# A minibinder against the strands and loops of a bacterial cupin

The binder covers a patch of strands and loops on a bacterial cupin domain-containing protein. The patch offers exposed phenylalanine and leucine side chains, several glycines that allow a close approach, and a scattering of acidic and polar groups.

Target sequence: MLKFIAASAFSTPDNGQSRREGQLSDGRAAAEVRFDAGAFGQLQKRDDAVQIRVIDGEFEFTVGSDILLLQAGESVTVAAQVPSGCFCLAAGTLLEIRIVG

Starting binder: MKPKTIVYYRRDGDKLNVQIRVEGGGNTLQLFYANNIVTILTSDAEMIEYEAKDLDSVIDIEYAKPFLTPEELELLLEMAKAFKKAVEKFRAQ

Computed backbone of the complex, before any changes:
């Protein structure tokens, strides 16, 4: 089972969110993001693809033209330059895993 | 047919954070507003991004209009109505 290894403490909470960078036990760059219910992740485009896994809680993701409801254990892959954002329906944690290449 | 509008509203201290989704005629338009950054996502996943100076400038129809189909423009007008209501609620508190 892959584990997240934090490189820092969680950031000061802002807009119902806090974030810490790190990596998975296999070396892939990753971040944990905590959300309060009702907080949302701003729409953005990334330089690298990411896999976003719901650790706990419930989230509504916008990924390109798709809207997806995801719960703990479910994930979505967001290709580089594809707009994505999310809304937190039930307080929880996301694991963002950078996909390089 | 009447568009469907979903508004996610959050007060964060003195800041207003809003996500709005408007659906109609097979089109979807979404607003993400936080930290003075306005991002509008079209049905074809085109992202319109700009900075708002204040809450009254968040929905900038003239800036967004060139990027939208006529159908999407109608959704933007509905979005503007929903956003105005969110601002009124925010200011009344």

All structures and binding effects described here are computed predictions, and none is a measurement.

At the start, binder F32 lies against target F40, L43 and G85, while binder R10 and R21 form salt bridges with target D36 and E60, respectively. Each step alters the baseline, the best design so far, and is compared with it. Substitutions are always in the binder, and target residues are labeled as such.

## The first strand and the loop facing target S65

Step 1 makes D to P at position 12 and Y to T at position 33, and is predicted to be strongly deleterious. D12 hydrogen-bonds to the backbone of target N15, whereas Y33 only grazes target F40. The variant cannot be placed reliably on the target. Proline lacks a backbone NH and may disrupt the strand, though either substitution could contribute.

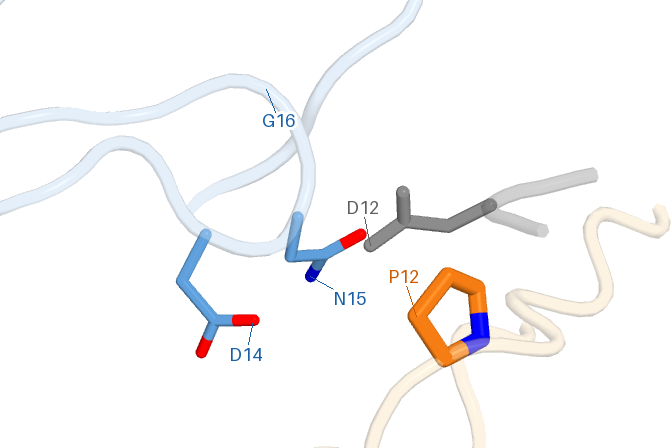
D to P at position 12, overlaid on the baseline pose, with the old side chain gray, the new one orange and target D14, N15 and G16 blue. These views use one predicted model apiece and draw its polar contacts as dashes; the text goes by what most predictions agree on, which may be fewer bonds.

Step 2, S to T at position 43 with D to A at position 44, is computed to be favorable. Position 43 keeps its backbone hydrogen bond to target S65, and position 44 still just brushes that residue, so the contacts do not explain the gain. Both substitutions enter the baseline.

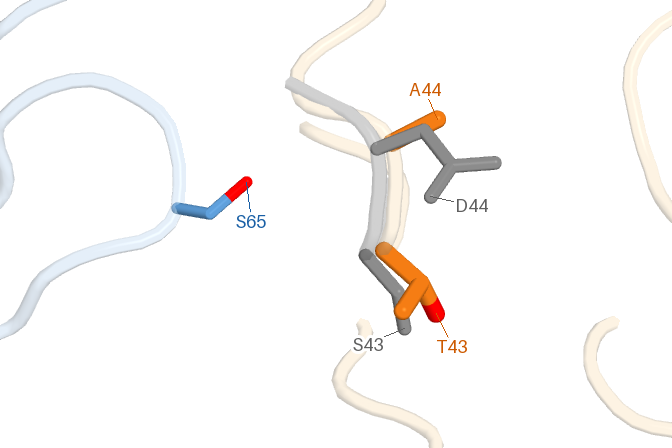
S to T at position 43 and D to A at position 44, beside target S65.

In step 3, D to M at position 12 and A to M at position 44 are predicted to be highly deleterious. No dependable complex emerges. Methionine removes a negative charge near target D14, but its side chain cannot reproduce the hydrogen bond to target N15, which may matter more. A44 has little contact to lose, though added bulk there could also hurt.

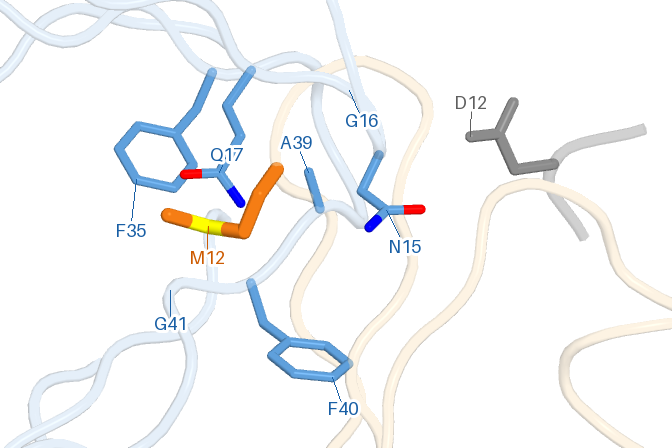
D to M at position 12, overlaid on the baseline pose near target N15, G16 and F40.

## The strands over target G38, F40 and F87

Step 4 pairs R to T at position 10 with Q to L at position 30, a combination computed to be very unfavorable. R10 bridges to target D36 and lies along target G38 and A39, while Q30 hydrogen-bonds to target T62. The variant's placement is uncertain, but threonine is probably too short for the first role, and leucine has no polar group for the second.

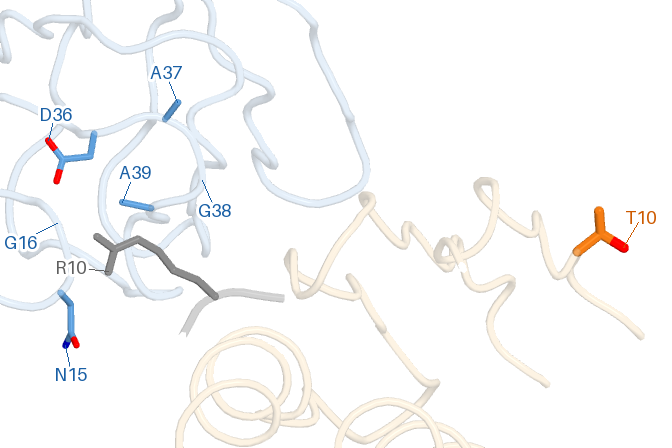
R to T at position 10, superimposed on the baseline pose by target D36, G38 and A39.

Y to F at position 33 and A to L at position 34, in step 5, are predicted to be strongly deleterious. Y33 hardly meets target F40, but A34 rests directly against it. Leucine may not fit where a methyl group does, although there is no trustworthy model of the complex to confirm this.

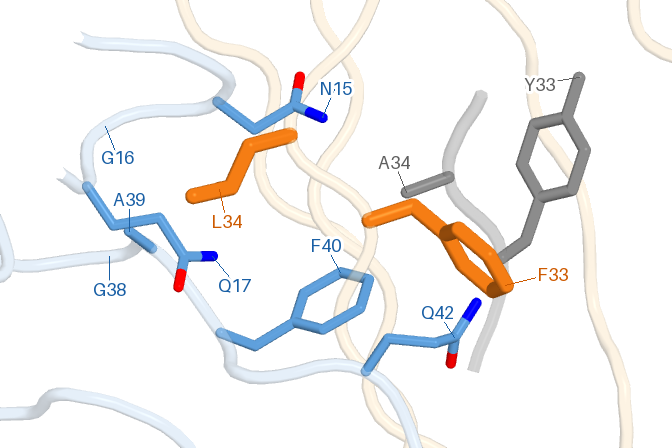
Y to F at position 33 and A to L at position 34, overlaid on the baseline pose around target N15, F40 and Q42.

Step 6 brings Y to N at position 8 and R to H at position 10, and is computed to be highly unfavorable. Y8 hydrogen-bonds to target E60 and leans on target F87, while R10 reaches target D36. Both replacements are shorter and may fall short of these partners. No convincing binding arrangement is found.

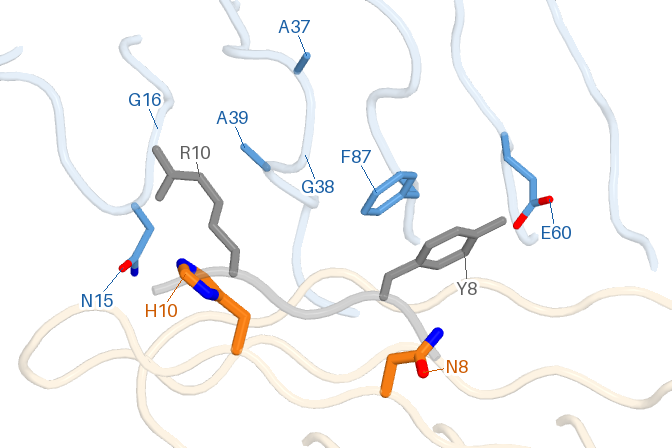
Y to N at position 8 and R to H at position 10, laid onto the baseline pose near target G38, E60 and F87.

## The target loops around D14 and G64

For step 7, K to H at position 15 with A to S at position 45 is predicted to be severely deleterious. K15 forms a salt bridge with target D14, whereas the mostly uncharged histidine holds no lasting contact. S45 stays against target G64, like alanine, and adds a hydrogen bond to the backbone of target S65. However, T43 loses its own bond to that residue, and R10 and F32 lose touch with target A39 and G85, respectively.

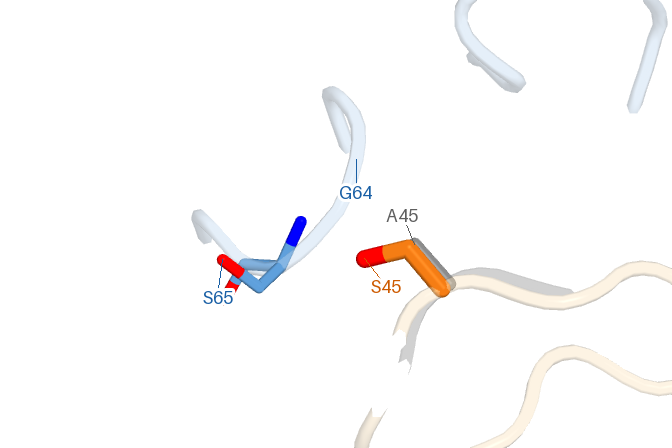
A to S at position 45, next to target G64 and S65.

Step 8 combines I to T at position 37 with A to L at position 45 and is computed to be very unfavorable. Position 37 skims target Q42 before and after. L45 extends its contact from target G64 to target S65, but the T43 hydrogen bond and the K15 salt bridge disappear. Extra bulk against the glycine may shift the whole binder.

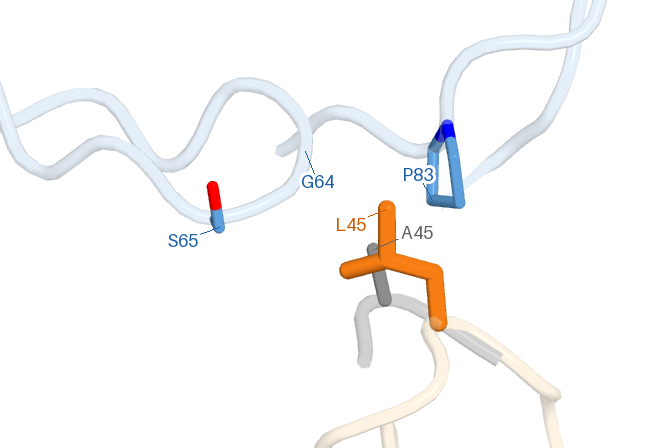
A to L at position 45, with target G64, S65 and P83.

In step 9, N to H at position 35 and A to S at position 45 are predicted to be deleterious. N35 hydrogen-bonds to target N15; histidine rests on that residue and bonds to target D14 instead, while K15 loses its salt bridge there. S45 again bonds to target S65 as T43 lets go, suggesting that serine merely trades one hydrogen bond for another.

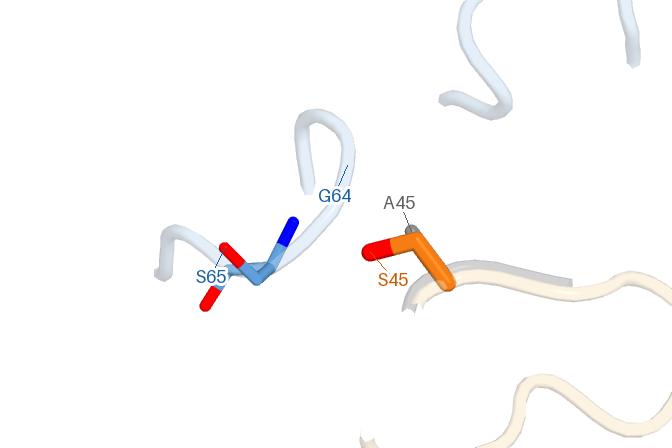
Target G64 and S65 alongside A to S at position 45.

## The surface from target D36 to L43

Step 10, R to Y at position 10 with Q to L at position 19, is predicted to be beneficial. Tyrosine replaces the salt bridge to target D36 with a hydrogen bond, still covers target G38 and A39, and adds target N15 and G16. Q19 contacts target F40, while L19 spans both target F40 and F87. K15 also gains a hydrogen bond to target N15. A flat ring plausibly suits the glycine-rich surface, as leucine suits the phenylalanines, but their contributions cannot be separated. Both are carried forward.

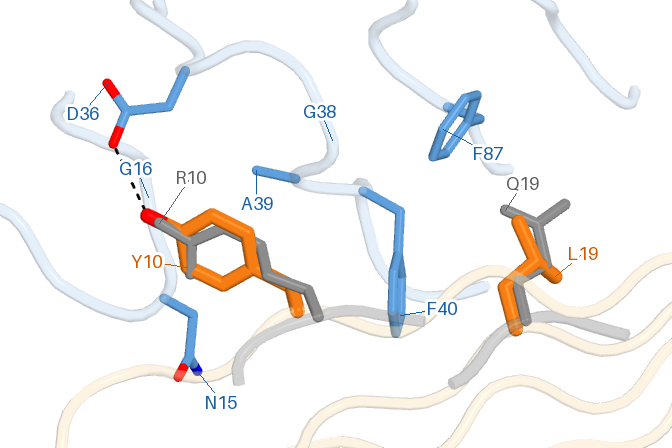
R to Y at position 10 and Q to L at position 19, among target N15, D36, G38, F40 and F87.

Step 11 makes L to M at position 19 and I to L at position 37, which together are computed to be strongly unfavorable. In the baseline, L19 meets both target phenylalanines and I37 makes a backbone hydrogen bond to target Q42. The variant has no reliable position on the target. Both sites remain hydrophobic, so side-chain shape or strand preference may be responsible.

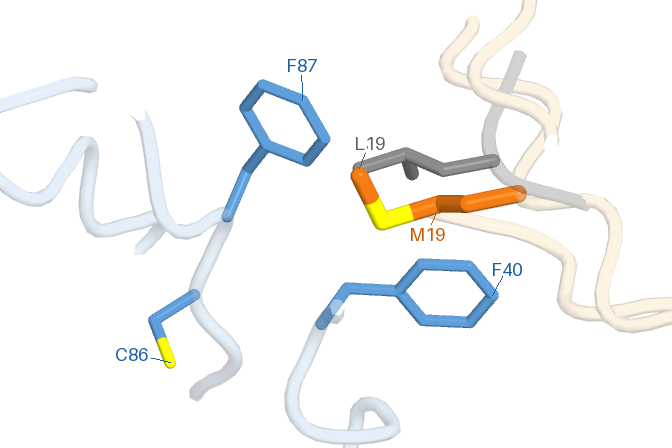
L to M at position 19, near target F40, C86 and F87.

With Y to R at position 10 and F to I at position 32, step 12 is predicted to be highly deleterious. F32 covers target F40, Q42, L43 and G85, whereas isoleucine scarcely reaches target Q42. Arginine lies along target G38, A39 and F40 without recovering its salt bridge. Y8 gains contacts, but the D12 hydrogen bond and K15 salt bridge go. Since earlier baselines accommodate arginine, losing the F32 ring probably adds to the damage.

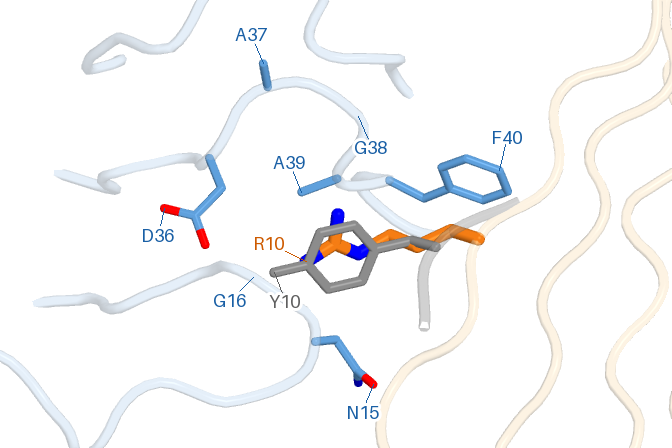
Y to R at position 10, over target D36, G38, A39 and F40.

## The first strand, its neighbors and the target S65 edge

Step 13 introduces Y to T at position 9 and A to D at position 44, and is computed to be favorable. Y9 has no persistent target contact, T9 only grazes target G38, and position 44 remains at the fringe of target S65. These contacts offer no clear explanation. Both substitutions join the baseline, returning position 44 to its starting residue.

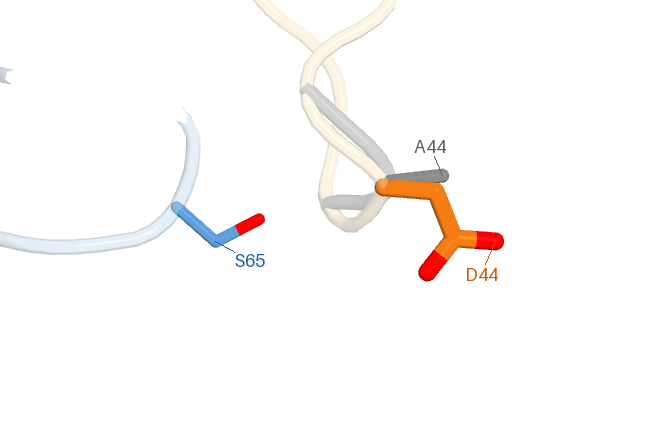
A to D at position 44, beside target S65.

In step 14, Y to L at position 10 and D to L at position 44 are predicted to be strongly deleterious. The complex can no longer be modelled with confidence. Leucine has neither the hydroxyl that Y10 offers target D36 nor its broad ring, a likely cost. D44 makes little contact, but an exposed hydrophobic replacement may bring its own penalty.

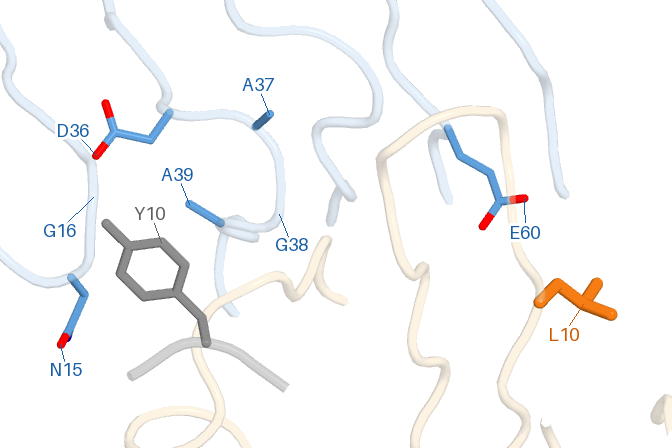
Y to L at position 10, overlaid on the baseline pose near target N15, D36 and G38.

Step 15, Y to F at position 8 with V to A at position 18, is computed to be unfavorable. Either ring sits on target F87, and either residue at position 18 just brushes target F40. Elsewhere, A34 loses contact with target F40. The edited sites explain little, though a smaller residue at position 18 might change how the sheet sits.

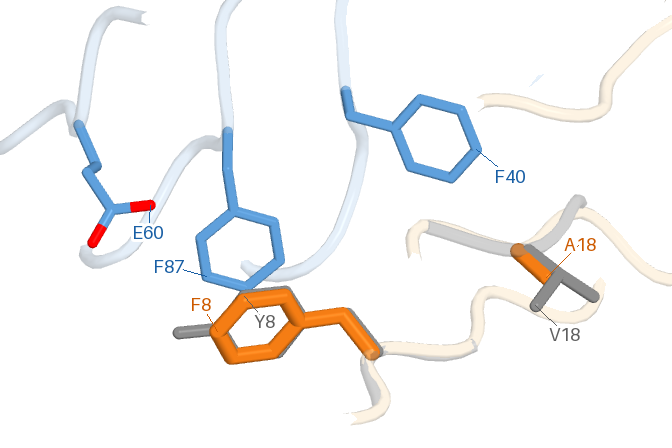
Y to F at position 8 and V to A at position 18, with target F40, E60 and F87.

Y to L at position 33 and A to I at position 45 make up step 16, which is predicted to be severely deleterious. Position 33 stays marginal to target F40 and Q42. I45 reaches beyond target G64 to target S65 and P83, and Y8 gains a hydrogen bond to target E60. Yet L19 leaves both target phenylalanines, and N17 no longer rests against target N15. As with leucine, bulk at position 45 may unseat distant contacts.

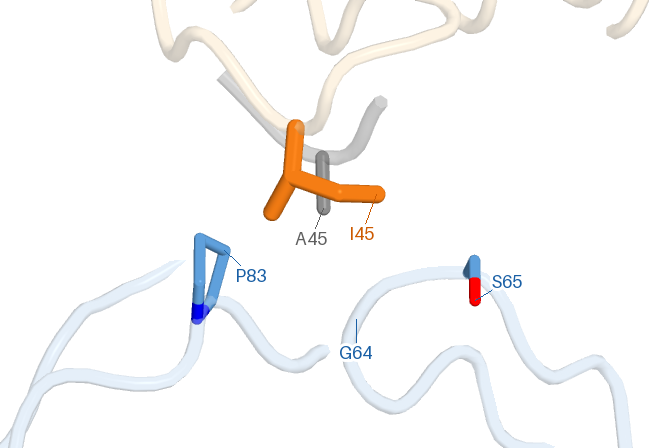
A to I at position 45, facing target G64, S65 and P83.

## The whole interface

The best design is the baseline from step 13: MKPKTIVYTYRDGDKLNVLIRVEGGGNTLQLFYANNIVTILTTDAEMIEYEAKDLDSVIDIEYAKPFLTPEELELLLEMAKAFKKAVEKFRAQ

It carries Y to T at position 9, R to Y at position 10, Q to L at position 19 and S to T at position 43. Together these are predicted to be strongly beneficial relative to the start, and the interface is modelled with confidence.

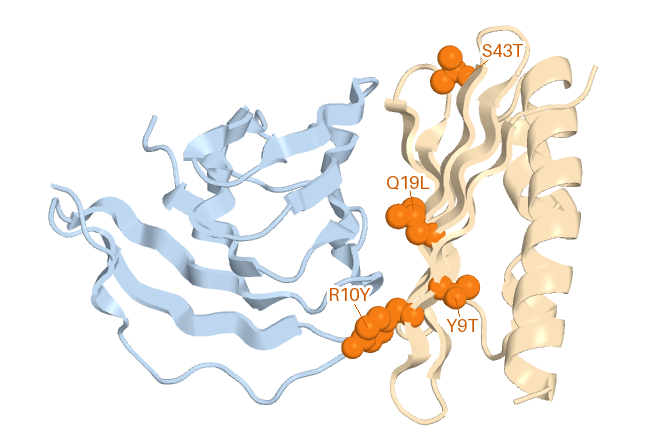
The final complex, with the target pale blue, the binder pale orange and side chains that differ from the start as orange spheres.

The predictions favor a closely fitted hydrophobic center: an aromatic F32 across target F40 and L43, L19 against target F40 and F87, Y8 on target F87 and a small A34 beside target F40. L41 and M47 extend this cover over target L43 and P83. At position 10 they favor tyrosine, which combines broad contact with a hydrogen bond to target D36.

Around that center, the favored design sets positive K15 and R21 against target D14 and E60. Polar D12, N17 and N35 hydrogen-bond to target N15, and Q30 to target T62, while I37 and T43 make backbone hydrogen bonds to target Q42 and S65. Against target G64, position 45 fares best as alanine.

Because the substitutions come in pairs, lessons about single positions remain inferences. With that caution, the predictions argue against enlarging positions 34 and 45, placing proline or methionine at position 12, shortening positions 8 and 10, or removing the ring at position 32. They favor keeping the whole interface seated over adding a contact at one edge.